# Designing a minibinder for archaeal S-adenosylmethionine decarboxylase

Target, S-adenosylmethionine decarboxylase from Archaea: MGPKAGPLLSDEEAIAKYNNEKQWGLLVSIDLGECDHDLISSKEHITQFAIDLAKEINMKRYGEPYVVFFGDEPKVQGYSLCQLIETSMISGHFAEDTDRCFIDVFSCREFPPEKTAKYVQKYFGAKKMEYSVSFRDI

Starting binder, a 70-residue minibinder: GREEEYRRLLADYEADLRARAAGLPPGVRRLVEREIDTNMDFLRRAGPEDYEGAERFLEIMRLFVELVAS

The predicted pose of the binder on its target:
Amino acid sequence: MGPKAGPLLSDEEAIAKYNNEKQWGLLVSIDLGECDHDLISSKEHITQFAIDLAKEINMKRYGEPYVVFFGDEPKVQGYSLCQLIETSMISGHFAEDTDRCFIDVFSCREFPPEKTAKYVQKYFGAKKMEYSVSFRDI
Amino acid sequence: GREEEYRRLLADYEADLRARAAGLPPGVRRLVEREIDTNMDFLRRAGPEDYEGAERFLEIMRLFVELVAS
């Protein structure tokens, strides 16, 4: 179990906290494990993911997804993603050797954290998922 | 060599990104700095094999910080 033993707030509560406390940033950090290897090693699938996720959370993209393969070391070898969305960014790192993915969804507007994390989990066929939610300091 | 140039690329971009982030309101700044930490840690471990790919990734991060500031 990660630093949070599951979310203490429902998506509705997280969105309400964001809005009521005049937050200007919401970061959902998603760790996926036991992903479908073929999906996380496909540049096309990852590129489409950026497009589809932005639609799912109602964020307009700024520019096209940038998906690039990195890795001198096996444990980090794989695709990396960055996609600007208006006032924010989606980033991801897709480790092929371990079938683990690390996706950050940063937005200056609210979006439903658990629903988003579950969407991402399903998109990559991950059997394990943990996520954390960070708000700007009040 | 290639490794020295890569290290310099990362250091220069990180310094610039953090300088830009320092001008953000504290709460937003903390979140942006966390994004910088995460991606810089990854790029350091990825190594210099694709210098141009890393440079473009970093330039997109610079645009991200500028968009957050606007």

Every structure and outcome here is computed, and none comes from a binding measurement.

## Round 1

The starting binder is the incumbent, the best design so far. Its edits are A to G at position 46 and F to G at position 57. Loop residue A46 touches target F70 and shares a backbone hydrogen bond with D72, while F57, in helix 3, rests on target Y66, F70, S80, L81 and C82.

Predicted binding is far weaker, and both edits are dropped. The model cannot place the variant confidently. Losing the ring probably leaves a cavity, though either glycine could also loosen the fold.

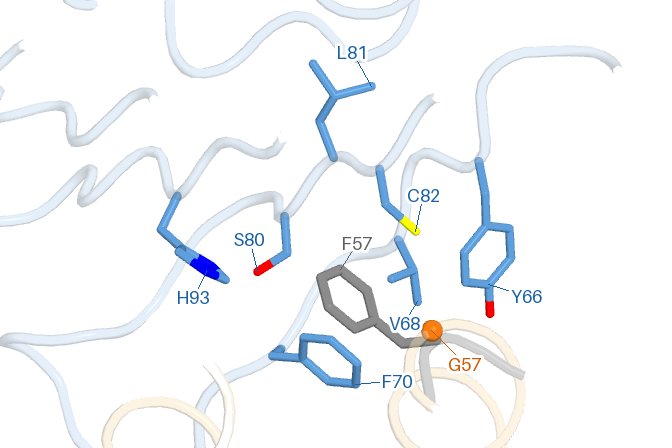
F to G at position 57, laid onto the incumbent's pose near target Y66, F70 and C82, with the old side chain gray, the new one orange and target residues blue. Only one of the repeated predictions is pictured each time, with dashes for its possible hydrogen bonds; a bond that most other predictions lack is treated as absent in the text.

## Round 2

The edits are E to S at position 49 and F to W at position 57. Binder E49 lies in the loop near the like-charged target D72, and F57 covers the patch around target Y66 and F70.

The variant ranks better and becomes the incumbent. S49 hydrogen-bonds to target D72, and W57 keeps the old ring's partners while adding V68 and H93. Relief of repulsion and fuller coverage of the strands may both help.

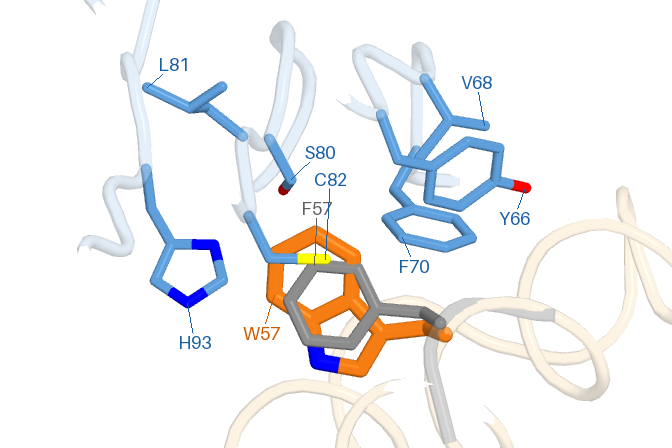
F to W at position 57, with target Y66, V68, F70 and H93.

## Round 3

Helix 2 takes R to E at position 30 and N to E at position 39. Binder R30 forms a salt bridge with target D137, and N39 only grazes target H93.

Predicted affinity is higher, so both edits are carried forward. E30 lies against target R136 and forms a salt bridge with it, while E39 hydrogen-bonds to H93. Each acid finds a complementary partner, but their contributions cannot be separated.

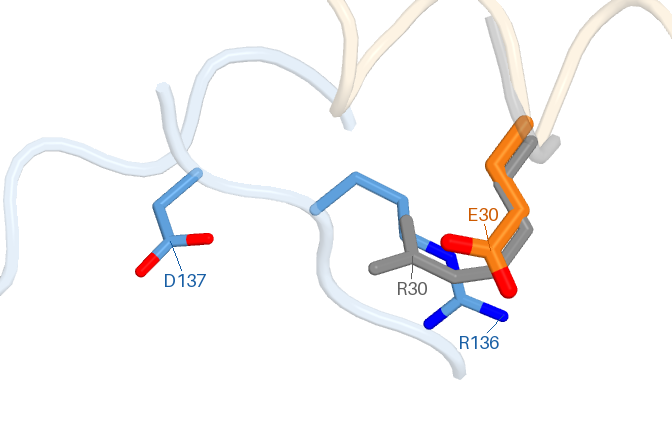
R to E at position 30, with target R136 and D137.

## Round 4

This round combines L to A at position 31 with F to Y at position 42, both in helix 2. Binder L31 nestles among target G25, L27, F106 and R136, and F42 meets target F70 and H93.

By the model, the variant is much less likely to bind, and the incumbent stays. No reliable pose emerges. Alanine may underfill the leucine's site, and the tyrosine hydroxyl may lack room or a partner.

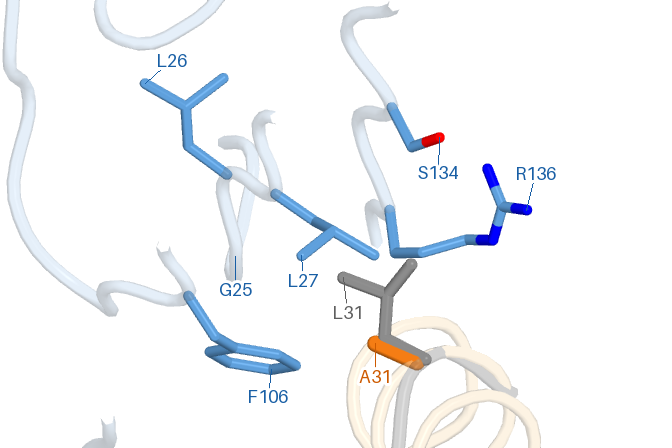
L to A at position 31, laid onto the incumbent's pose near target G25, L27, F106 and R136.

## Round 5

Here the edits are E to I at position 30 and F to Y at position 42. Binder E30 pairs with target R136, and F42 contacts target F70 and H93.

The variant ranks far worse and is discarded. Its placement is again uncertain. Sharing Y42 with round 4 casts suspicion on the hydroxyl, but isoleucine also cannot form the salt bridge.

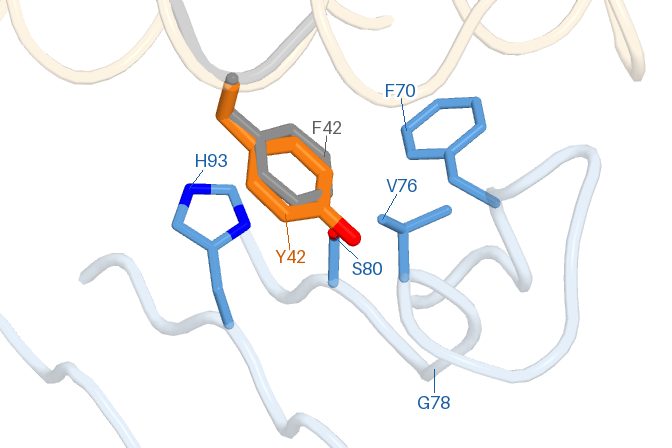
F to Y at position 42, with target F70, V76, S80 and H93.

## Round 6

Helix 3 receives G to V at position 53 and L to T at position 67. The backbone of binder G53 hydrogen-bonds to target Y66, and L67 leans on target Y62 and L84.

The modelled interaction gets much weaker, and neither edit is kept. V53 reaches target V68 and F70, but T67 merely brushes T87. Threonine is probably too short and polar to replace leucine's hydrophobic contacts.

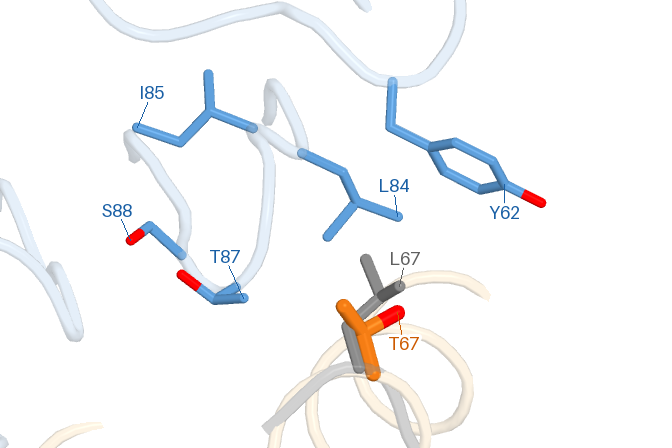
L to T at position 67, with target Y62, L84 and T87.

## Round 7

The edits are V to L at position 28 and R to Q at position 34, in helix 2. Binder V28 touches target W24, while R34 hydrogen-bonds to target S134 and sits near the like-charged R136.

Predicted affinity is about the same, and the incumbent stands. L28 contacts target F106 instead, and Q34 skims L27 and S134. One aromatic partner replaces another, and losing the repulsion may offset losing the hydrogen bond.

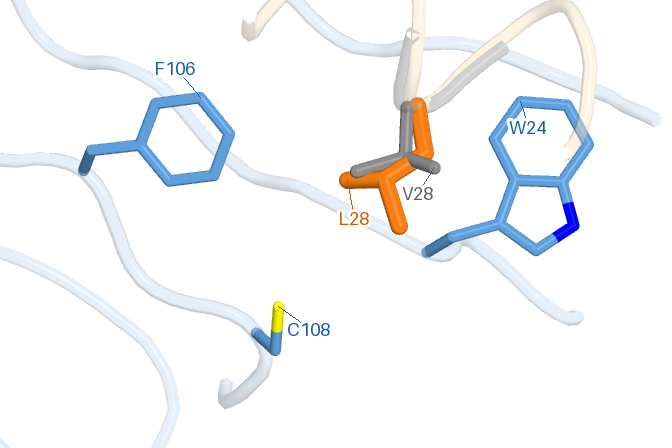
V to L at position 28, with target W24 and F106.

## Round 8

This round pairs E to Q at position 35 with I to Y at position 60. Binder E35, in helix 2, lies against target L27 and the like-charged D104. I60, in helix 3, contacts target Y66, C82 and L84.

Predicted binding is weaker, so the edits are dropped. Q35 touches target M89 and hydrogen-bonds to S91 and D104, Y60 keeps the same partners, and binder D50 loses target F70. These mostly favorable contacts do not explain the result, although tyrosine may be too bulky here.

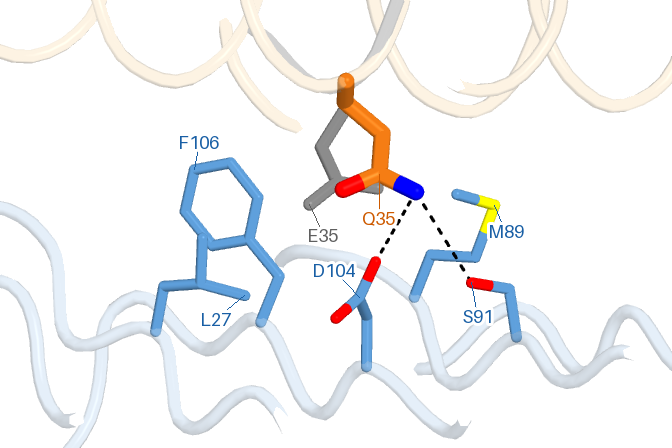
E to Q at position 35, with target L27, M89, S91 and D104.

## Round 9

The edits are P to W at position 26, L to V at position 31 and V to E at position 68. Binder P26 grazes target I138, L31 sits among target G25, L27, F106 and R136, and binder V68, in helix 3, touches target W24.

The variant ranks far worse and is set aside. W26 hardly reaches target D137, V31 loses G25, and E68 meets F106 and hydrogen-bonds to the S88 backbone. Binder V32 and L67 lose target F106 and L84, respectively. A smaller residue at 31 and a charge beside an aromatic ring could both be costly.

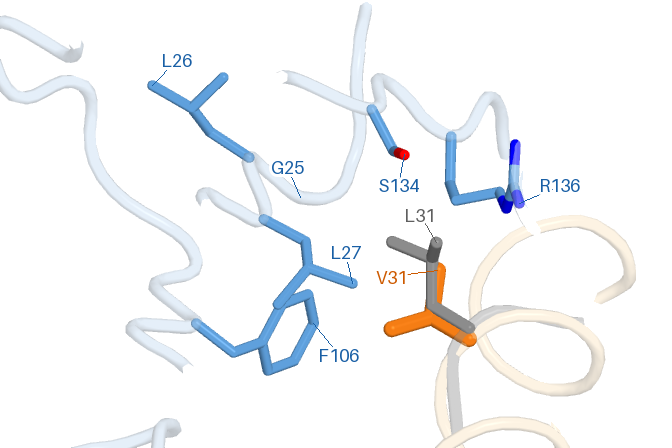
L to V at position 31, with target G25, L27, F106 and R136.

## Round 10

The binder takes E to N at position 30 and L to Q at position 67. E30 holds the salt bridge to target R136, and L67 rests on target Y62 and L84.

Predicted affinity is lower, leaving the incumbent in place. N30 only skims target D137 and I138, and Q67 hydrogen-bonds to the I85 backbone. That bond probably cannot repay the lost ion pair and hydrophobic packing.

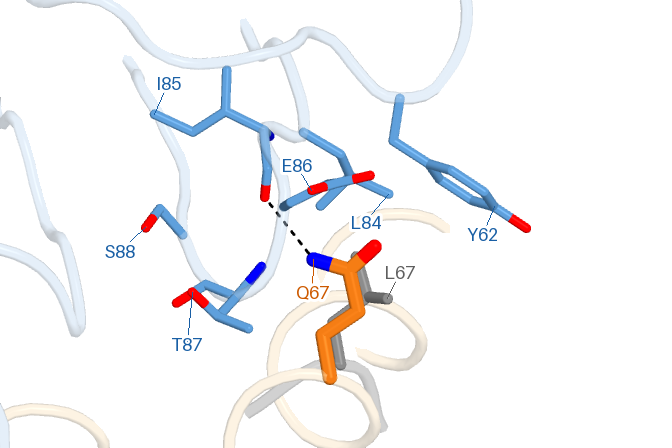
L to Q at position 67, with target Y62, L84 and I85.

## Round 11

Helix 2 takes E to Q at position 35, E to V at position 39 and L to M at position 43. Binder E35 abuts target L27 and D104, E39 hydrogen-bonds to target H93, and L43 touches target F70.

The model rates binding as much less likely, and no edit is kept. It settles on no dependable pose. Valine's inability to hydrogen-bond to target H93 is a plausible cause, though the other edits may contribute.

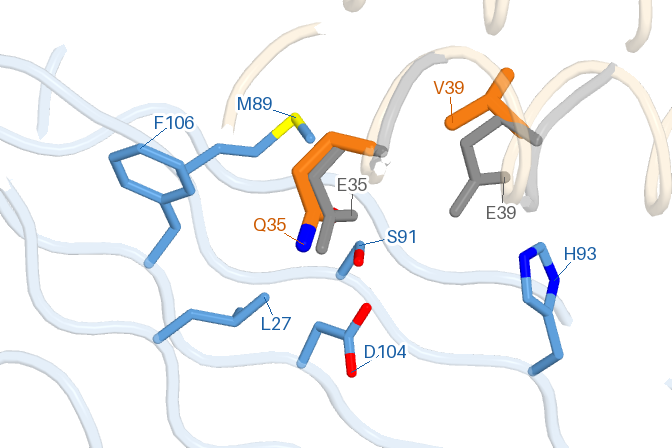
E to Q at position 35 and E to V at position 39, laid onto the incumbent's pose near target L27, S91, H93 and D104.

## Round 12

The edits are D to Y at position 50 and V to F at position 68. Binder D50, in the loop, contacts target F70, and binder V68 touches target W24.

Predicted binding is far weaker, and the incumbent remains. Y50 spreads over target F69, F70 and G71, hydrogen-bonding to the G71 backbone, while F68 meets W24, F106 and C108. However, binder S49 loses its backbone bond to target D72, and binder L67 loses target Y62. The large rings may displace their neighbors.

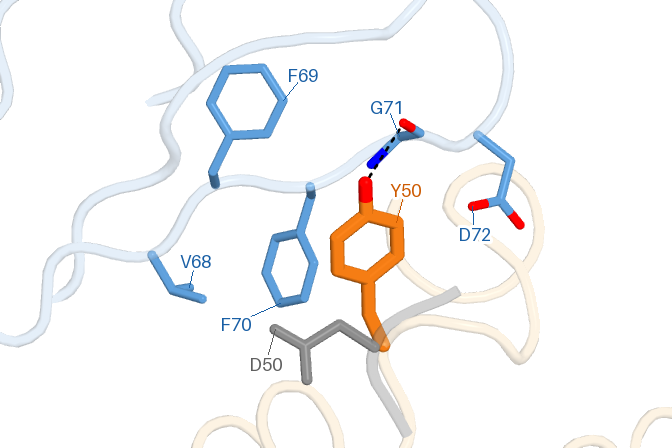
D to Y at position 50, with target F69, F70, G71 and D72.

## Round 13

This round joins V to L at position 28 with E to D at position 39. Binder V28 contacts target W24, and E39 hydrogen-bonds to target H93.

The modelled interaction gets weaker, and both edits are dropped. L28 again shifts to target F106, while D39 scarcely reaches H93. Since L28 was part of a neutral pair in round 7, the likelier cause is aspartate, which keeps the charge but is one carbon shorter.

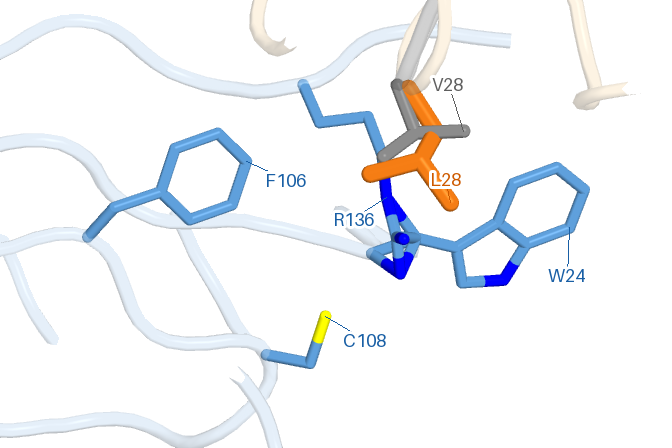
V to L at position 28, with target W24, F106 and C108.

## Round 14

Helix 3 takes R to F at position 56 and F to V at position 64. Binder R56 lies along target Y66, and F64 covers target S88, M89 and F106.

The variant ranks far worse and is not kept. The model gives it no trustworthy placement. Valine probably cannot span the phenylalanine's site, and the edit at 56 also exchanges a soluble side chain for a hydrophobic one.

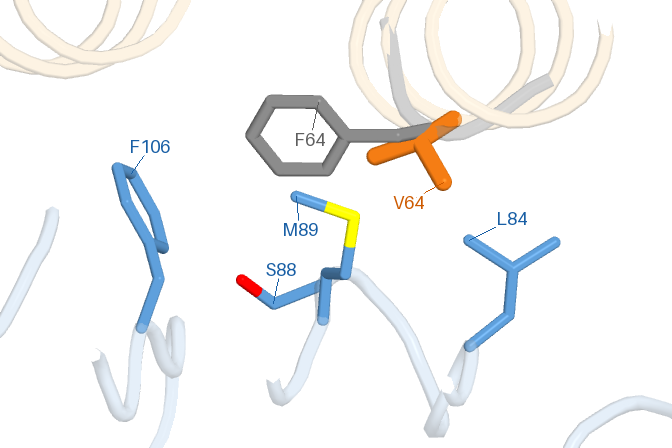
F to V at position 64, laid onto the incumbent's pose near target S88, M89 and F106.

## Round 15

The edits are E to V at position 35, G to P at position 53 and I to L at position 60. Binder E35 abuts target L27 and the like-charged D104, the G53 backbone bonds to target Y66, and I60 contacts target Y66, C82 and L84.

Predicted binding is stronger, and this variant becomes the incumbent. V35 keeps target L27 without the charge, P53 rests on V68 and F70, and L60 retains Y66 and C82. Binder E39 gains a hydrogen bond to target S91 but now lies near D104, and binder A46 loses its backbone bond to target D72.

Neither removing the charge at 35 nor touching target V68 and F70 guarantees a gain, since Q35 and V53 did these things in variants that ranked worse. A nonpolar residue at 35 and a rigid proline near the start of helix 3 may fit better, but no edit is isolated.

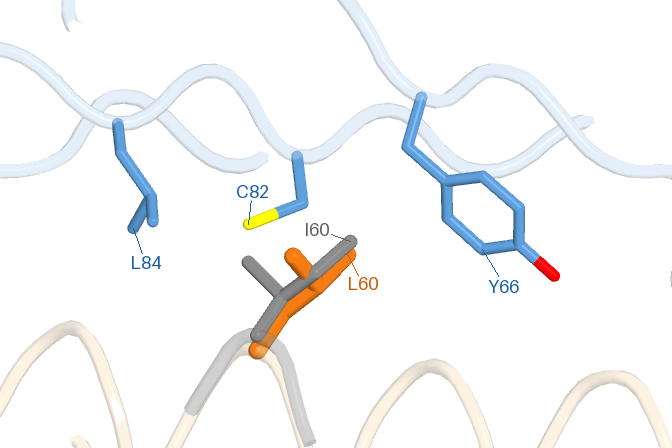
I to L at position 60, with target Y66, C82 and L84.

## Round 16

The edits are R to Q at position 29, in helix 2, and A to G at position 69, in helix 3. Neither binder residue has a lasting target contact.

The ranking is essentially unchanged, and the incumbent stays. The new residues also remain clear of the target, which probably explains the tolerance, although binder P25 now touches target W24.

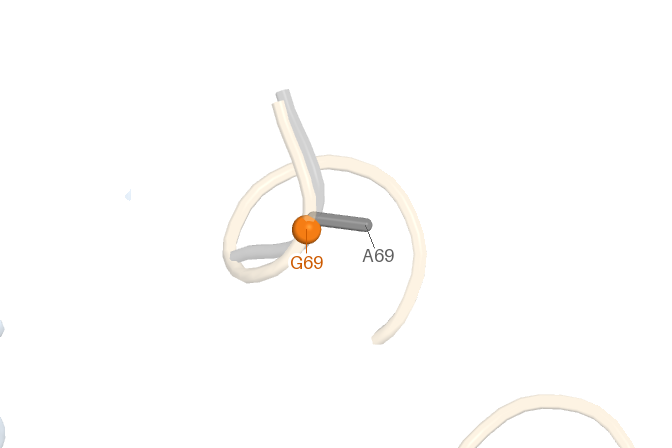
A to G at position 69, with no target residue near enough to be drawn.

## Round 17

This round combines L to H at position 31 with L to Y at position 67. Binder L31 now sits among target G25, F106, S134 and R136, and L67 contacts target Y62 and L84.

Predicted affinity is much lower, so both edits are discarded. H31 touches target L27, F106 and R136, and binder V32 loses target F106. Y67 moves to target E86 and T87, bonding to the T87 backbone. Both sites seem to suit leucine better than a polar ring.

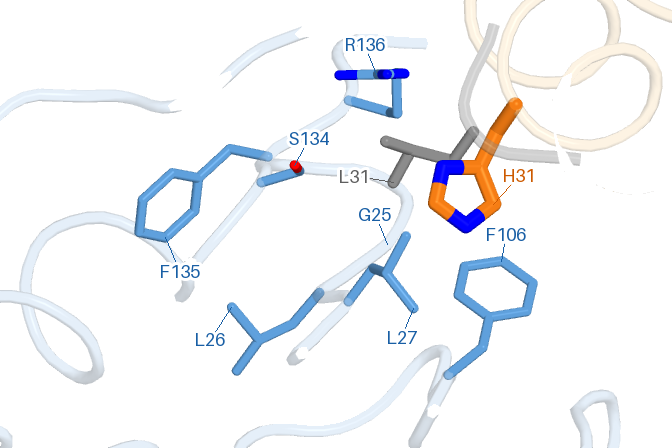
L to H at position 31, with target G25, L27, F106, S134 and R136.

## Round 18

The edits are E to A at position 39, L to I at position 43 and L to R at position 60. Binder E39 hydrogen-bonds to target S91 and H93, L43 touches target F70, and L60 rests on target Y66 and C82.

By the model, binding is far less likely, and the incumbent holds. No convincing pose is found. Alanine cannot make the glutamate's hydrogen bonds, and arginine would bring a charge into a hydrophobic patch, so either may be responsible.

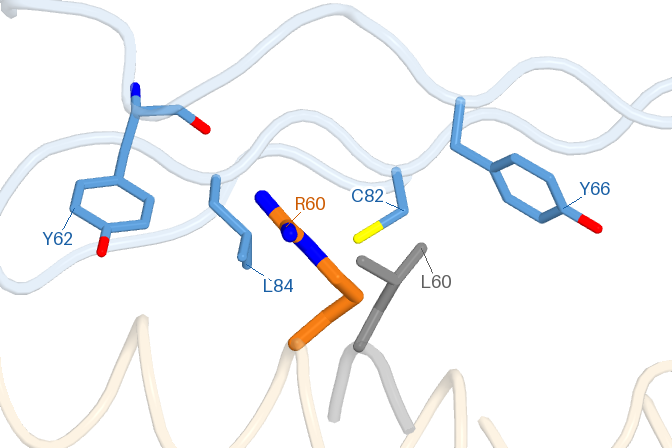
L to R at position 60, laid onto the incumbent's pose near target Y66, C82 and L84.

## What the predictions favor

The best design is the round 15 variant, which carries the edits of rounds 2, 3 and 15. It ranks far better than the start and has a confidently predicted interface.

Final binder: GREEEYRRLLADYEADLRARAAGLPPGVRELVERVIDTEMDFLRRAGPSDYEPAERWLELMRLFVELVAS

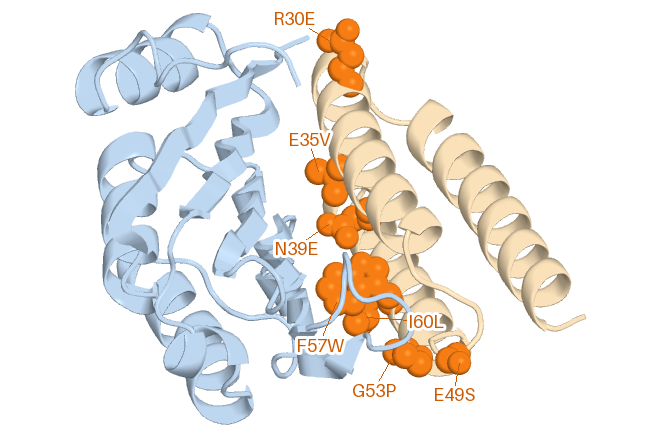
The final complex, with the target pale blue, the binder pale orange and side chains that differ from the start as orange spheres.

Because edits always came in groups, preferences at single positions are inferences. The predictions favor hydrophobic coverage of the target's strands by helix 3. Binder W57 spans the patch from target Y66 and F70 to H93, with P53 and L60 alongside. Binder F64 covers target M89 and F106, and L67 meets target Y62 and L84.

In helix 2, they favor leucine at 31 against target F106, valine at 35 against target L27, and phenylalanine at 42 against target F70 and H93. The polar contacts need both chemistry and reach: glutamate at 30 for target R136, glutamate at 39 for target S91 and H93, and an uncharged hydrogen-bonding residue such as serine at loop position 49 for target D72.

The predictions argue against shrinking binder residues 31, 39, 57 or 64, adding a hydroxyl at 42, placing polar groups at 31, 60 or 67, and putting large rings at 50 and 68 together. Extra contacts appear to be worth little when they displace the hydrophobic packing already in place.